Q: What chemical problem does this site pose for a binder?

A: The target, a type II toxin-antitoxin system HicB family antitoxin from Bacteroidota, presents strands, loops and helices where acidic side chains lie among hydrophobic ones. A nanobody has to cover the greasy parts while finding partners for the polar groups it takes out of water. All structures and binding effects here come from computation, not measurement.

Q: The target sequence is: MKKTITVTIERNEDAFFAYTAQIDGCTAGGFTFDEVKTNIEEMIGLCIDEDMSLAKEYSRGYRLNFEVDLGSVFKLLPEVNISSLAKLAGMNPGLLRQYASGAKRASEEQAGKINMAISTLANKLNSLRLTGW

The starting nanobody is: EVQLVESGGGLVQPGGSLRLSCAASGFTFSGFNMSWVRQAPGKGLEWVAVIEFFGNRTDYVDSVKGRFTISRDNAKKSLYLQMNSLRAEDTAVYYCARSGYSRRLRRLRGPVRGQGTLVTVSS

Predicted structure:
Amino acid sequence: MKKTITVTIERNEDAFFAYTAQIDGCTAGGFTFDEVKTNIEEMIGLCIDEDMSLAKEYSRGYRLNFEVDLGSVFKLLPEVNISSLAKLAGMNPGLLRQYASGAKRASEEQAGKINMAISTLANKLNSLRLTGW
Amino acid sequence: EVQLVESGGGLVQPGGSLRLSCAASGFTFSGFNMSWVRQAPGKGLEWVAVIEFFGNRTDYVDSVKGRFTISRDNAKKSLYLQMNSLRAEDTAVYYCARSGYSRRLRRLRGPVRGQGTLVTVSS
Repeated sequence: MKKTITVTIERNEDAFFAYTAQIDGCTAGGFTFDEVKTNIEEMIGLCIDEDMSLAKEYSRGYRLNFEVDLGSVFKLLPEVNISSLAKLAGMNPGLLRQYASGAKRASEEQAGKINMAISTLANKLNSLRLTGW
Repeated sequence: EVQLVESGGGLVQPGGSLRLSCAASGFTFSGFNMSWVRQAPGKGLEWVAVIEFFGNRTDYVDSVKGRFTISRDNAKKSLYLQMNSLRAEDTAVYYCARSGYSRRLRRLRGPVRGQGTLVTVSS
């Protein structure tokens, strides 16, 4: 029976970083979402291999469950109206508020929907410049 | 392939200074916490210092606080340890390593280390 390791991915203005609920001190970073996923996967393997207790606990293997702390992202976007972004993303506004506050973690799929909505907003903002018309 | 190459060790008198360097390759250097670990003659490995990939947050074993400074240069993929006020008890082979770090528990994780550089503090 494989056990699950839950990885939380956050970001600040500079980079992404990741940590696990099950392995204290197991952390990694990256400049892209894919990089941080690769790096934390590598660090998890290193942590398990060097710790006899962890090696025993995970001897039958493990699988990773990735979650995104969108609260870390929305701290960088105080200008964005949550309800309006939820409509753009096709998502319940109450749910998005829970993600934006950090009360709830998003799956990769849910974070992807929100990332697409943010990209749509970014494209709109670029096309609606106030100067240089 | 992951490579960590330490340098800068040597013979120094008590009270002296040395600066250790570690050149890294084969992994995304900026995505990992990095540490210095030492092994004194006839003893096991001892954690010395860690620098987190995020910000300039550092931590040290109590015996070197105020004397040693860990730093990194992500552009050069390099890790450094400035050692001042050296004592005979600092004599060891020093290794650089990728590590996980729990600041709450003051605990390092991970096995990777380089080939080491010898520091001898002797009159």

What does the first swap in the binder, Phe54Tyr, do?

A: Phe54, in CDR2, only grazes target Asn12. The swap gives a predicted gain and enters the working design. Tyrosine rests against Asn12 and hydrogen-bonds to it, so its hydroxyl probably helps the ring engage this polar spot.

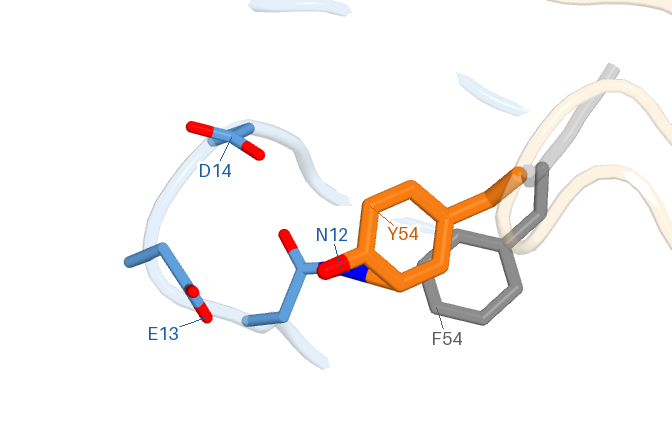
Phe54Tyr, with the old side chain gray, the new one orange, and target Asn12, Glu13 and Asp14 blue. The close-ups each come from a single predicted structure, whose polar contacts are dashed; a bond that most other predictions lack is treated as absent in the text.

Q: What about Pro111Leu in CDR3?

A: Pro111 lightly touches Glu50 on a target helix. Predicted binding is essentially unchanged, so proline stays. Leucine makes a backbone hydrogen bond to Glu50, apparently without net benefit here.

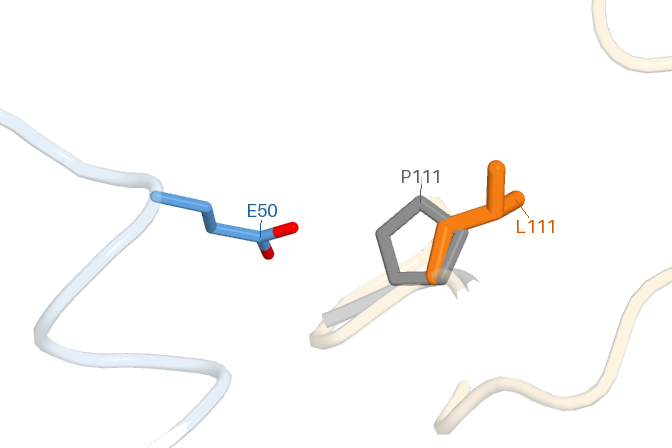
Pro111Leu beside target Glu50.

Q: And Gly31Gln, Tyr101Pro and Gly110Arg together?

A: All three original residues hydrogen-bond through their backbones: Gly31 in CDR1 to the backbone of target Gly29, and, in CDR3, Tyr101 to that of target Gly25 and Gly110 to target Glu50. The predicted loss is large, and the swaps are dropped. No reliable binding pose emerges. Proline lacks an amide hydrogen and side chains may crowd the glycine sites, but no single swap can be blamed.

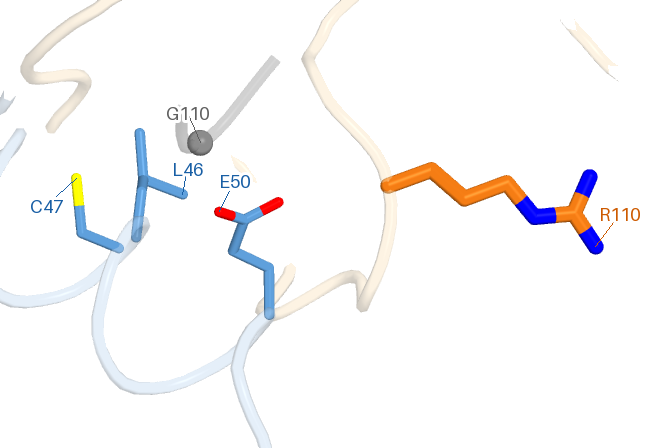
Gly110Arg, overlaid on the earlier pose, near target Leu46, Cys47 and Glu50.

Q: How do Arg104His, Leu105Glu and Gly110Phe fare?

A: In CDR3, Arg104 forms a salt bridge with target Asp24, Leu105 brushes that same loop residue, and Gly110 bonds to target Glu50. Predicted binding is far weaker, so none is kept. The variant cannot be placed with confidence. Trading positive charge for negative beside an aspartate could be responsible, as could the bulk at position 110.

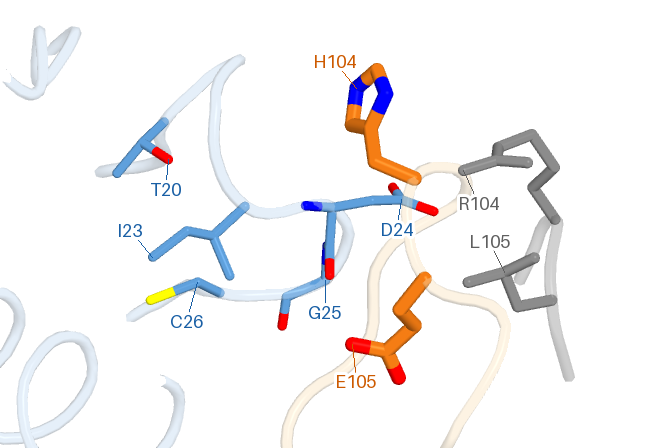
Arg104His and Leu105Glu, overlaid on the earlier pose, near target Ile23, Asp24 and Gly25.

Q: What happens with Arg98Trp?

A: Arg98, at the base of CDR3, pairs its charge with Glu42 on the target helix. The swap is predicted to be damaging, and arginine stays. Tryptophan lies against target Met43 and Leu46, but the salt bridge disappears, as do the bonds from binder Tyr101 and Arg104 to the target loop. The added hydrophobic contact seems not to repay those polar losses.

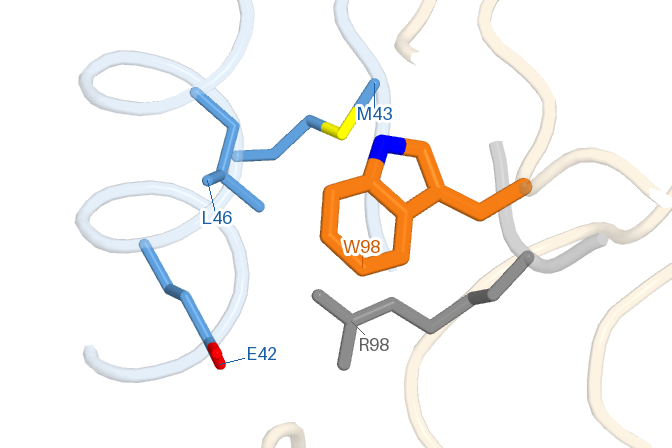
Arg98Trp with target Glu42, Met43 and Leu46.

Q: What comes of combining Ser30Phe, Gly55Trp and Ser99Thr?

A: Ser30 in CDR1 sits against target Phe31, Gly55 in CDR2 has no steady partner, and Ser99 in CDR3 grazes target Met43. This round brings a predicted gain, and all three join the working design. Phe30 still meets target Phe31, Trp55 skims target Glu10 and Phe17, and Thr99 remains marginal. Binder Tyr54 also gains hydrogen bonds to target Glu10 and the Asn12 backbone. More aromatic surface and a better seated Tyr54 may both help, though the credit cannot be divided.

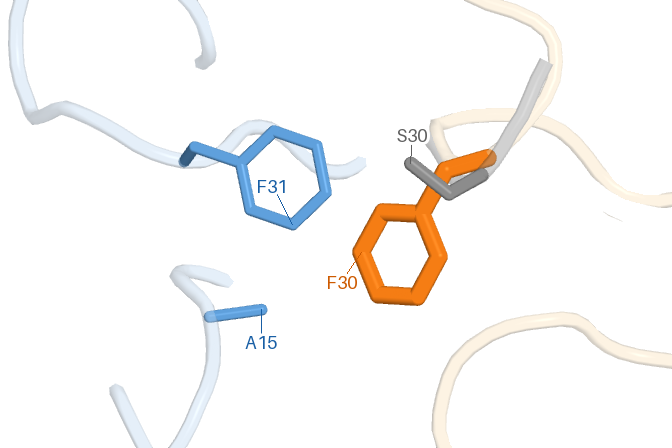
Ser30Phe with target Ala15 and Phe31.

Q: What does Ser102Asn do?

A: Ser102 in CDR3 nestles against target Asp24 and hydrogen-bonds to it. A large predicted loss follows, so serine is retained. Asparagine keeps the contact but loses the bond, suggesting that the short hydroxyl has a geometry the longer amide cannot match.

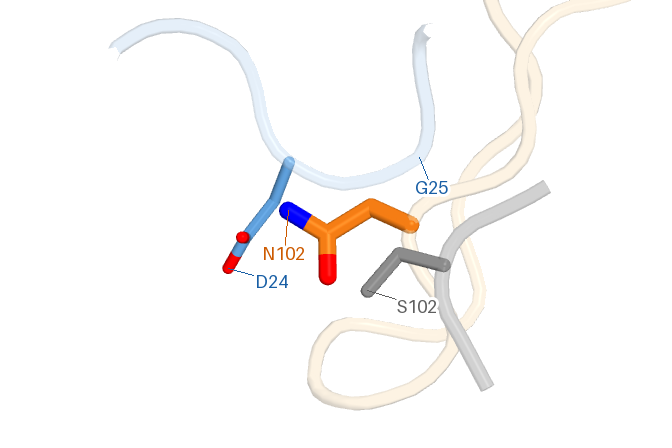
Ser102Asn with target Asp24 and Gly25.

Q: And Phe53Pro in CDR2?

A: Phe53 lies over Gly29 on a target strand. Predicted binding is weaker, and the swap is set aside. Proline manages only a faint contact with target Phe17. Glycine leaves the face of a strand exposed, and a flat ring probably covers it better.

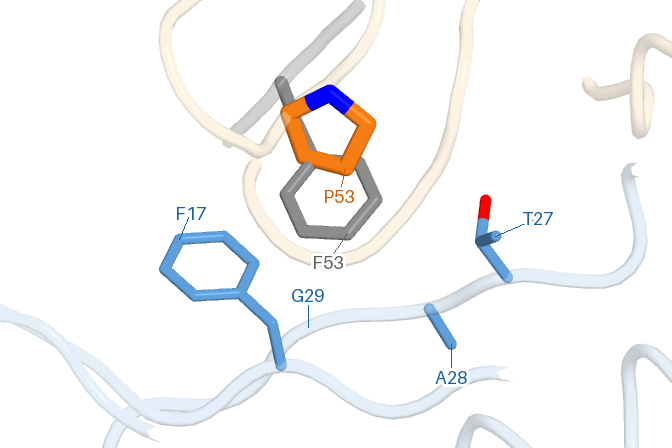
Phe53Pro with target Phe17, Thr27, Ala28 and Gly29.

Q: What if position 54 reverts, with Tyr54Phe?

A: Tyr54 now hydrogen-bonds to target Glu10 and the backbones of Arg11 and Asn12, and also contacts target Phe16 and Phe17. The reversal is predicted to be tolerated, with no gain, so tyrosine remains. Phenylalanine settles against target Asn12, Ala15 and Phe17 without those bonds. Given the first round, the hydroxyl's value seems to depend on its surroundings.

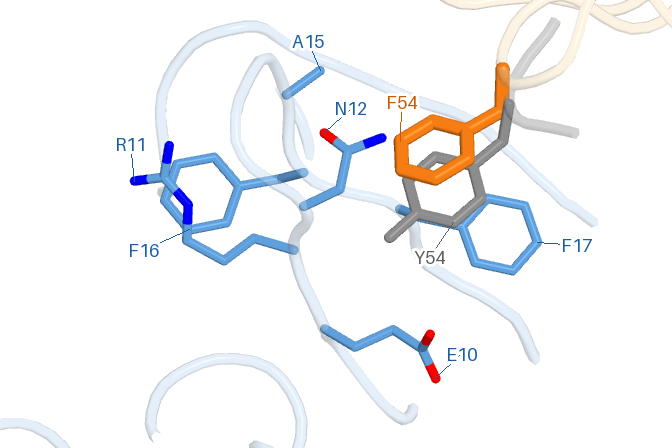
Tyr54Phe with target Glu10, Asn12, Ala15 and Phe17.

Q: How does Arg109Gly turn out?

A: Arg109 in CDR3 leans on target Ile23 and Cys47, bonds to the Asp24 backbone and forms a salt bridge with Asp51. Removing it is predicted to be severely damaging, so it stays. Glycine just reaches target Glu50. The arginine likely serves as an anchor, supplying both a hydrophobic stem and a charged tip.

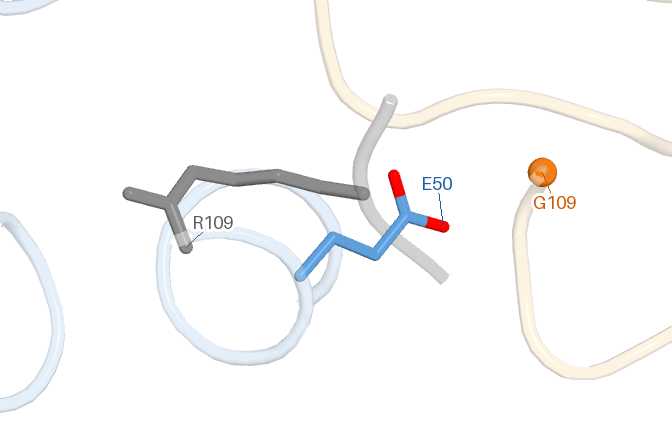
Arg109Gly near target Glu50, with the old binder overlaid on the new pose.

Q: What about Thr99Ile?

A: Thr99 makes only glancing contact with target Met43. Predicted binding is about level, and threonine is kept. Isoleucine touches Met43 just as lightly, so its extra hydrophobicity probably goes unused.

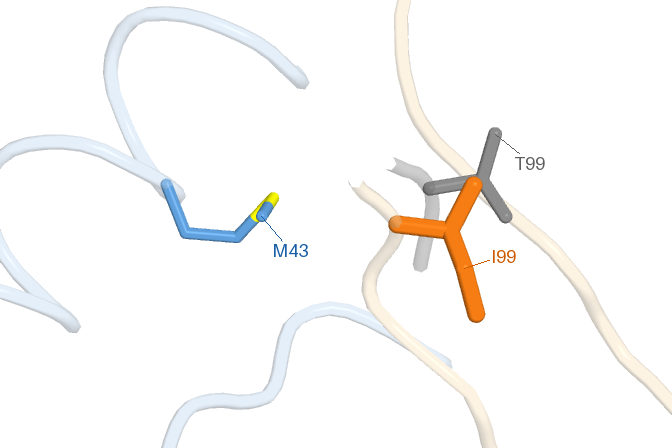
Thr99Ile beside target Met43.

Q: And Gly31Asn?

A: Binder Gly31 pairs backbone to backbone with target Gly29. The predicted loss is large, and glycine stays. There is no trustworthy pose to inspect, but the close approach to the strand may leave no room for a side chain, or require a backbone shape that favors glycine. Either would fit the earlier round containing Gly31Gln.

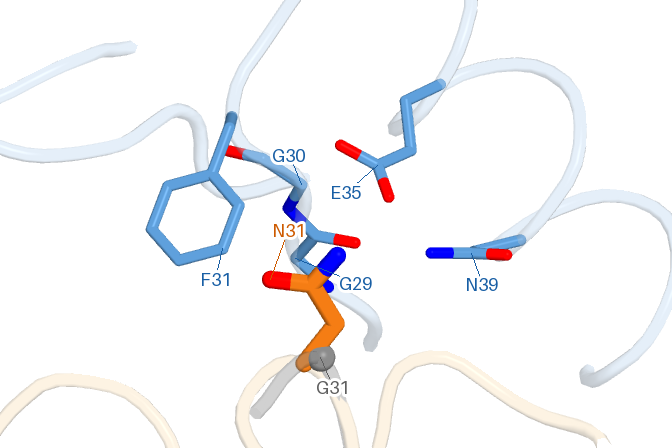
Gly31Asn, overlaid on the earlier pose, near target Gly29, Gly30 and Phe31.

Q: What does Pro111Leu do in the current working design?

A: Here Pro111 rests on target Leu46. This time the swap is predicted to be advantageous, and it is carried forward. Leucine again makes a backbone hydrogen bond to target Glu50, plausibly using the amide hydrogen that proline lacks. That bond also appears in the earlier, neutral round, so it does not explain the difference; the swaps adopted in between may matter.

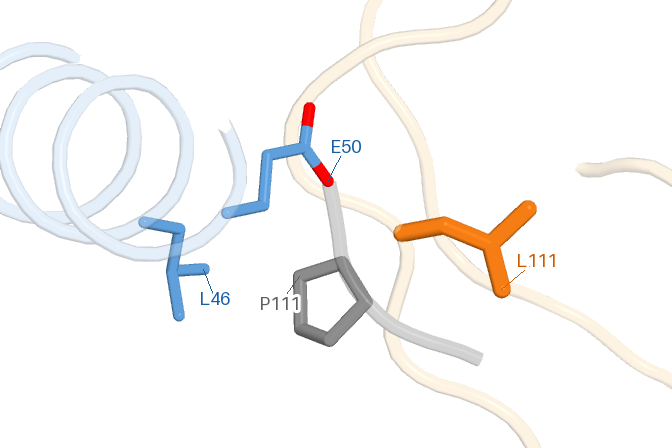
Pro111Leu with target Leu46 and Glu50.

Q: What follows from Tyr54Trp?

A: Tyr54 touches target Glu10, Arg11, Asn12 and Phe17, with hydrogen bonds to the first three. Predicted binding is stronger, and tryptophan enters the working design. It keeps the Glu10 bond, gives up the two to the backbone, and spreads onto target Ala15 and Phe16. Binder Thr28 also gains a hydrogen bond to target Asn39. Broader coverage by the double ring is the likely benefit.

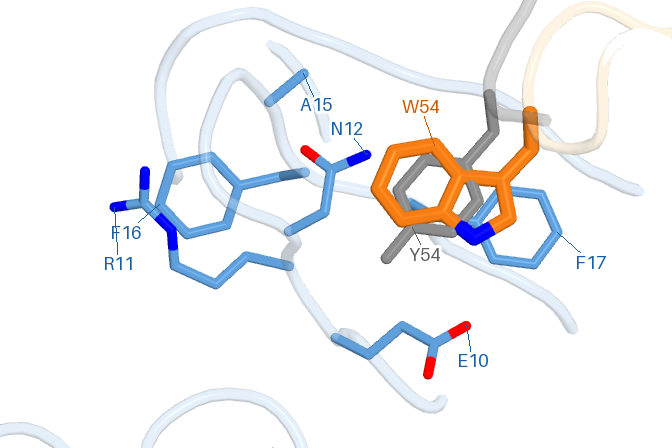
Tyr54Trp with target Glu10, Arg11, Asn12, Ala15, Phe16 and Phe17.

Q: How about Phe32Asn, Trp54Met and Thr99Trp together?

A: Phe32 in CDR1 fits against target Ala28, Asn39 and Met43, Trp54 covers the patch just described, and Thr99 brushes target Met43. The combination brings a large predicted loss and is discarded. No dependable pose results. Losing two aromatic contacts or crowding position 99 could each contribute, but this round cannot separate them.

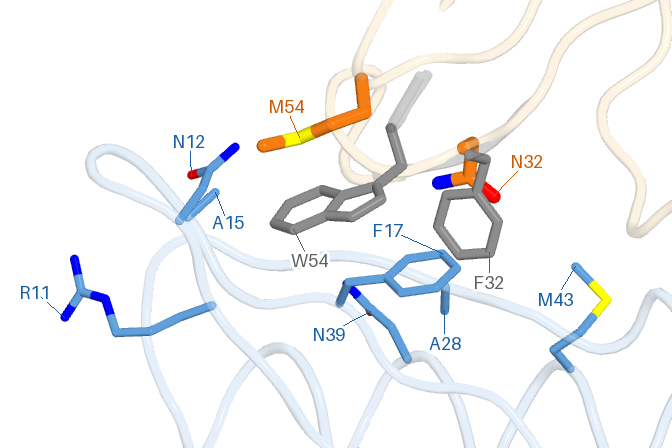
Trp54Met and Phe32Asn, overlaid on the earlier pose, near target Asn12, Phe17, Ala28, Asn39 and Met43.

Q: What does Trp54Phe do alone?

A: Trp54 spans six target residues from Glu10 to Phe17. Predicted binding weakens, so tryptophan stays. Phenylalanine holds on to target Arg11, Asn12 and Phe17 but loses Glu10, Ala15 and Phe16, probably because it is smaller and its ring has no hydrogen-bond donor.

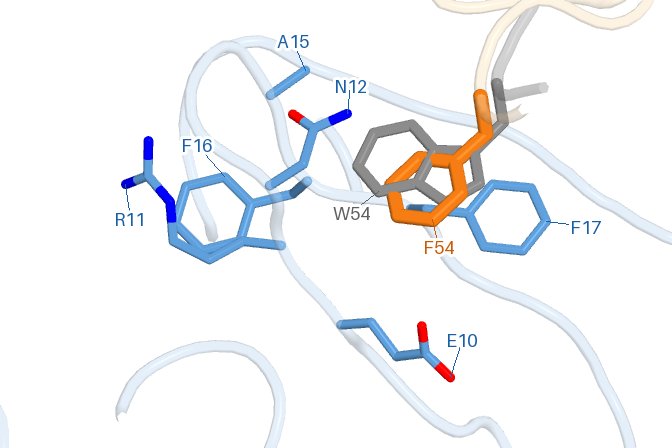
Trp54Phe with target Glu10, Arg11, Asn12 and Phe17.

Q: And Gly100Tyr in CDR3?

A: Gly100 sits just within reach of target Gly25, Thr27 and Met43. The swap is predicted to be damaging and is not adopted. Tyrosine contacts target Asp24, Gly25 and Cys47 and bonds to the Asp24 backbone, but binder Tyr101 and Arg109 lose their hydrogen bonds to that loop. The new ring appears to gain its contacts by displacing its neighbors.

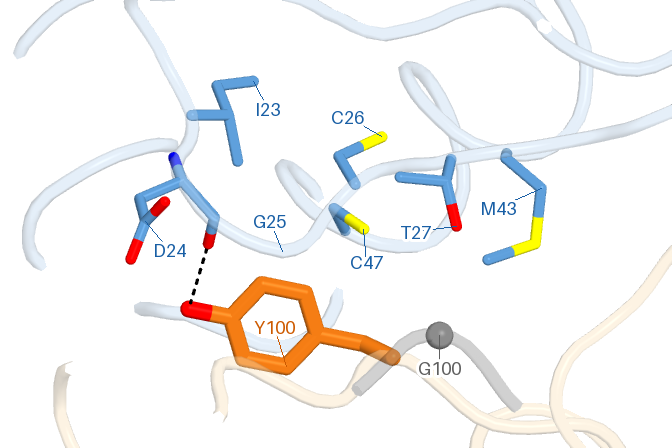
Gly100Tyr with target Asp24, Gly25, Thr27, Met43 and Cys47.

Q: What happens with Trp54Ile?

A: Trp54 bonds to target Glu10 and covers the adjoining patch. The result is a predicted loss, leaving the working design as it is. Isoleucine reaches only target Phe17, and binder Trp55 loses its own contact with that residue. A short, branched side chain probably cannot stand in for a broad ring.

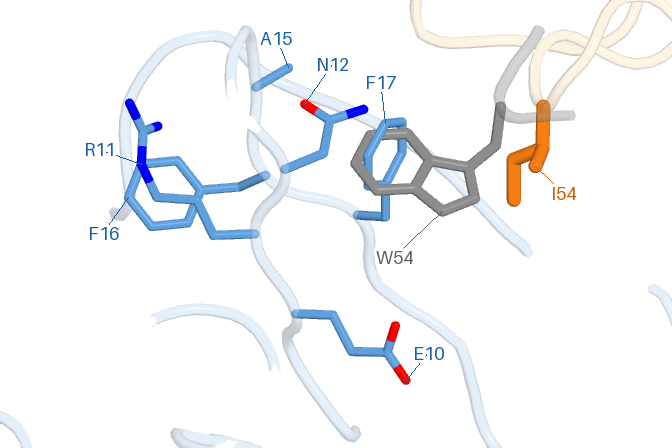
Trp54Ile with target Glu10, Asn12, Phe16 and Phe17.

Q: Which design is best overall?

A: The one carrying Ser30Phe, Phe54Trp, Gly55Trp, Ser99Thr and Pro111Leu. Its predicted binding is far stronger than the starting nanobody's, and its interface is modelled with confidence.

Its sequence is: EVQLVESGGGLVQPGGSLRLSCAASGFTFFGFNMSWVRQAPGKGLEWVAVIEFWWNRTDYVDSVKGRFTISRDNAKKSLYLQMNSLRAEDTAVYYCARTGYSRRLRRLRGLVRGQGTLVTVSS

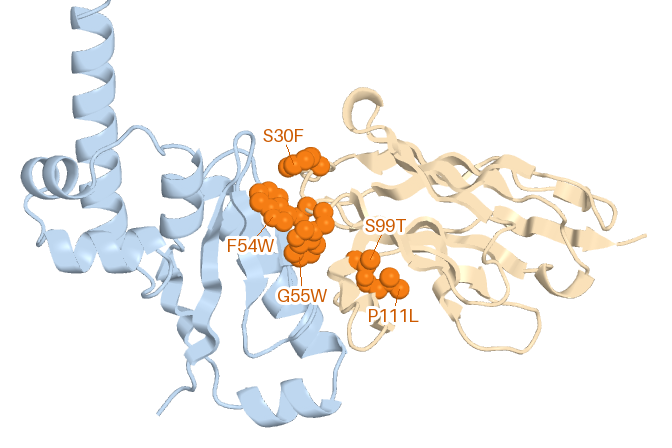
The whole final complex, with the target pale blue, the binder pale orange, and side chains that differ from the start as orange spheres.

Q: So what does this target want from a binder?

A: Along the target's strands, the predictions favor aromatic binder residues: phenylalanine at 53 and tryptophan at 54, where a wide ring also offers a hydrogen bond to target Glu10. Binder Phe30, Phe32 and Trp55 add aromatic contact, though none is tested alone.

For the acidic loop and helix region, they favor binder Arg98 facing target Glu42, Arg109 facing target Asp51, and the small hydroxyl of Ser102 facing target Asp24. Leucine at 111 can help, depending on the rest of the design, while threonine and isoleucine serve about equally at 99.

They disfavor removing those arginines, lengthening Ser102, shrinking Phe53 or Trp54, and adding bulk at binder Gly31 or Gly100, where glycine appears to preserve the backbone hydrogen bonds between the two chains.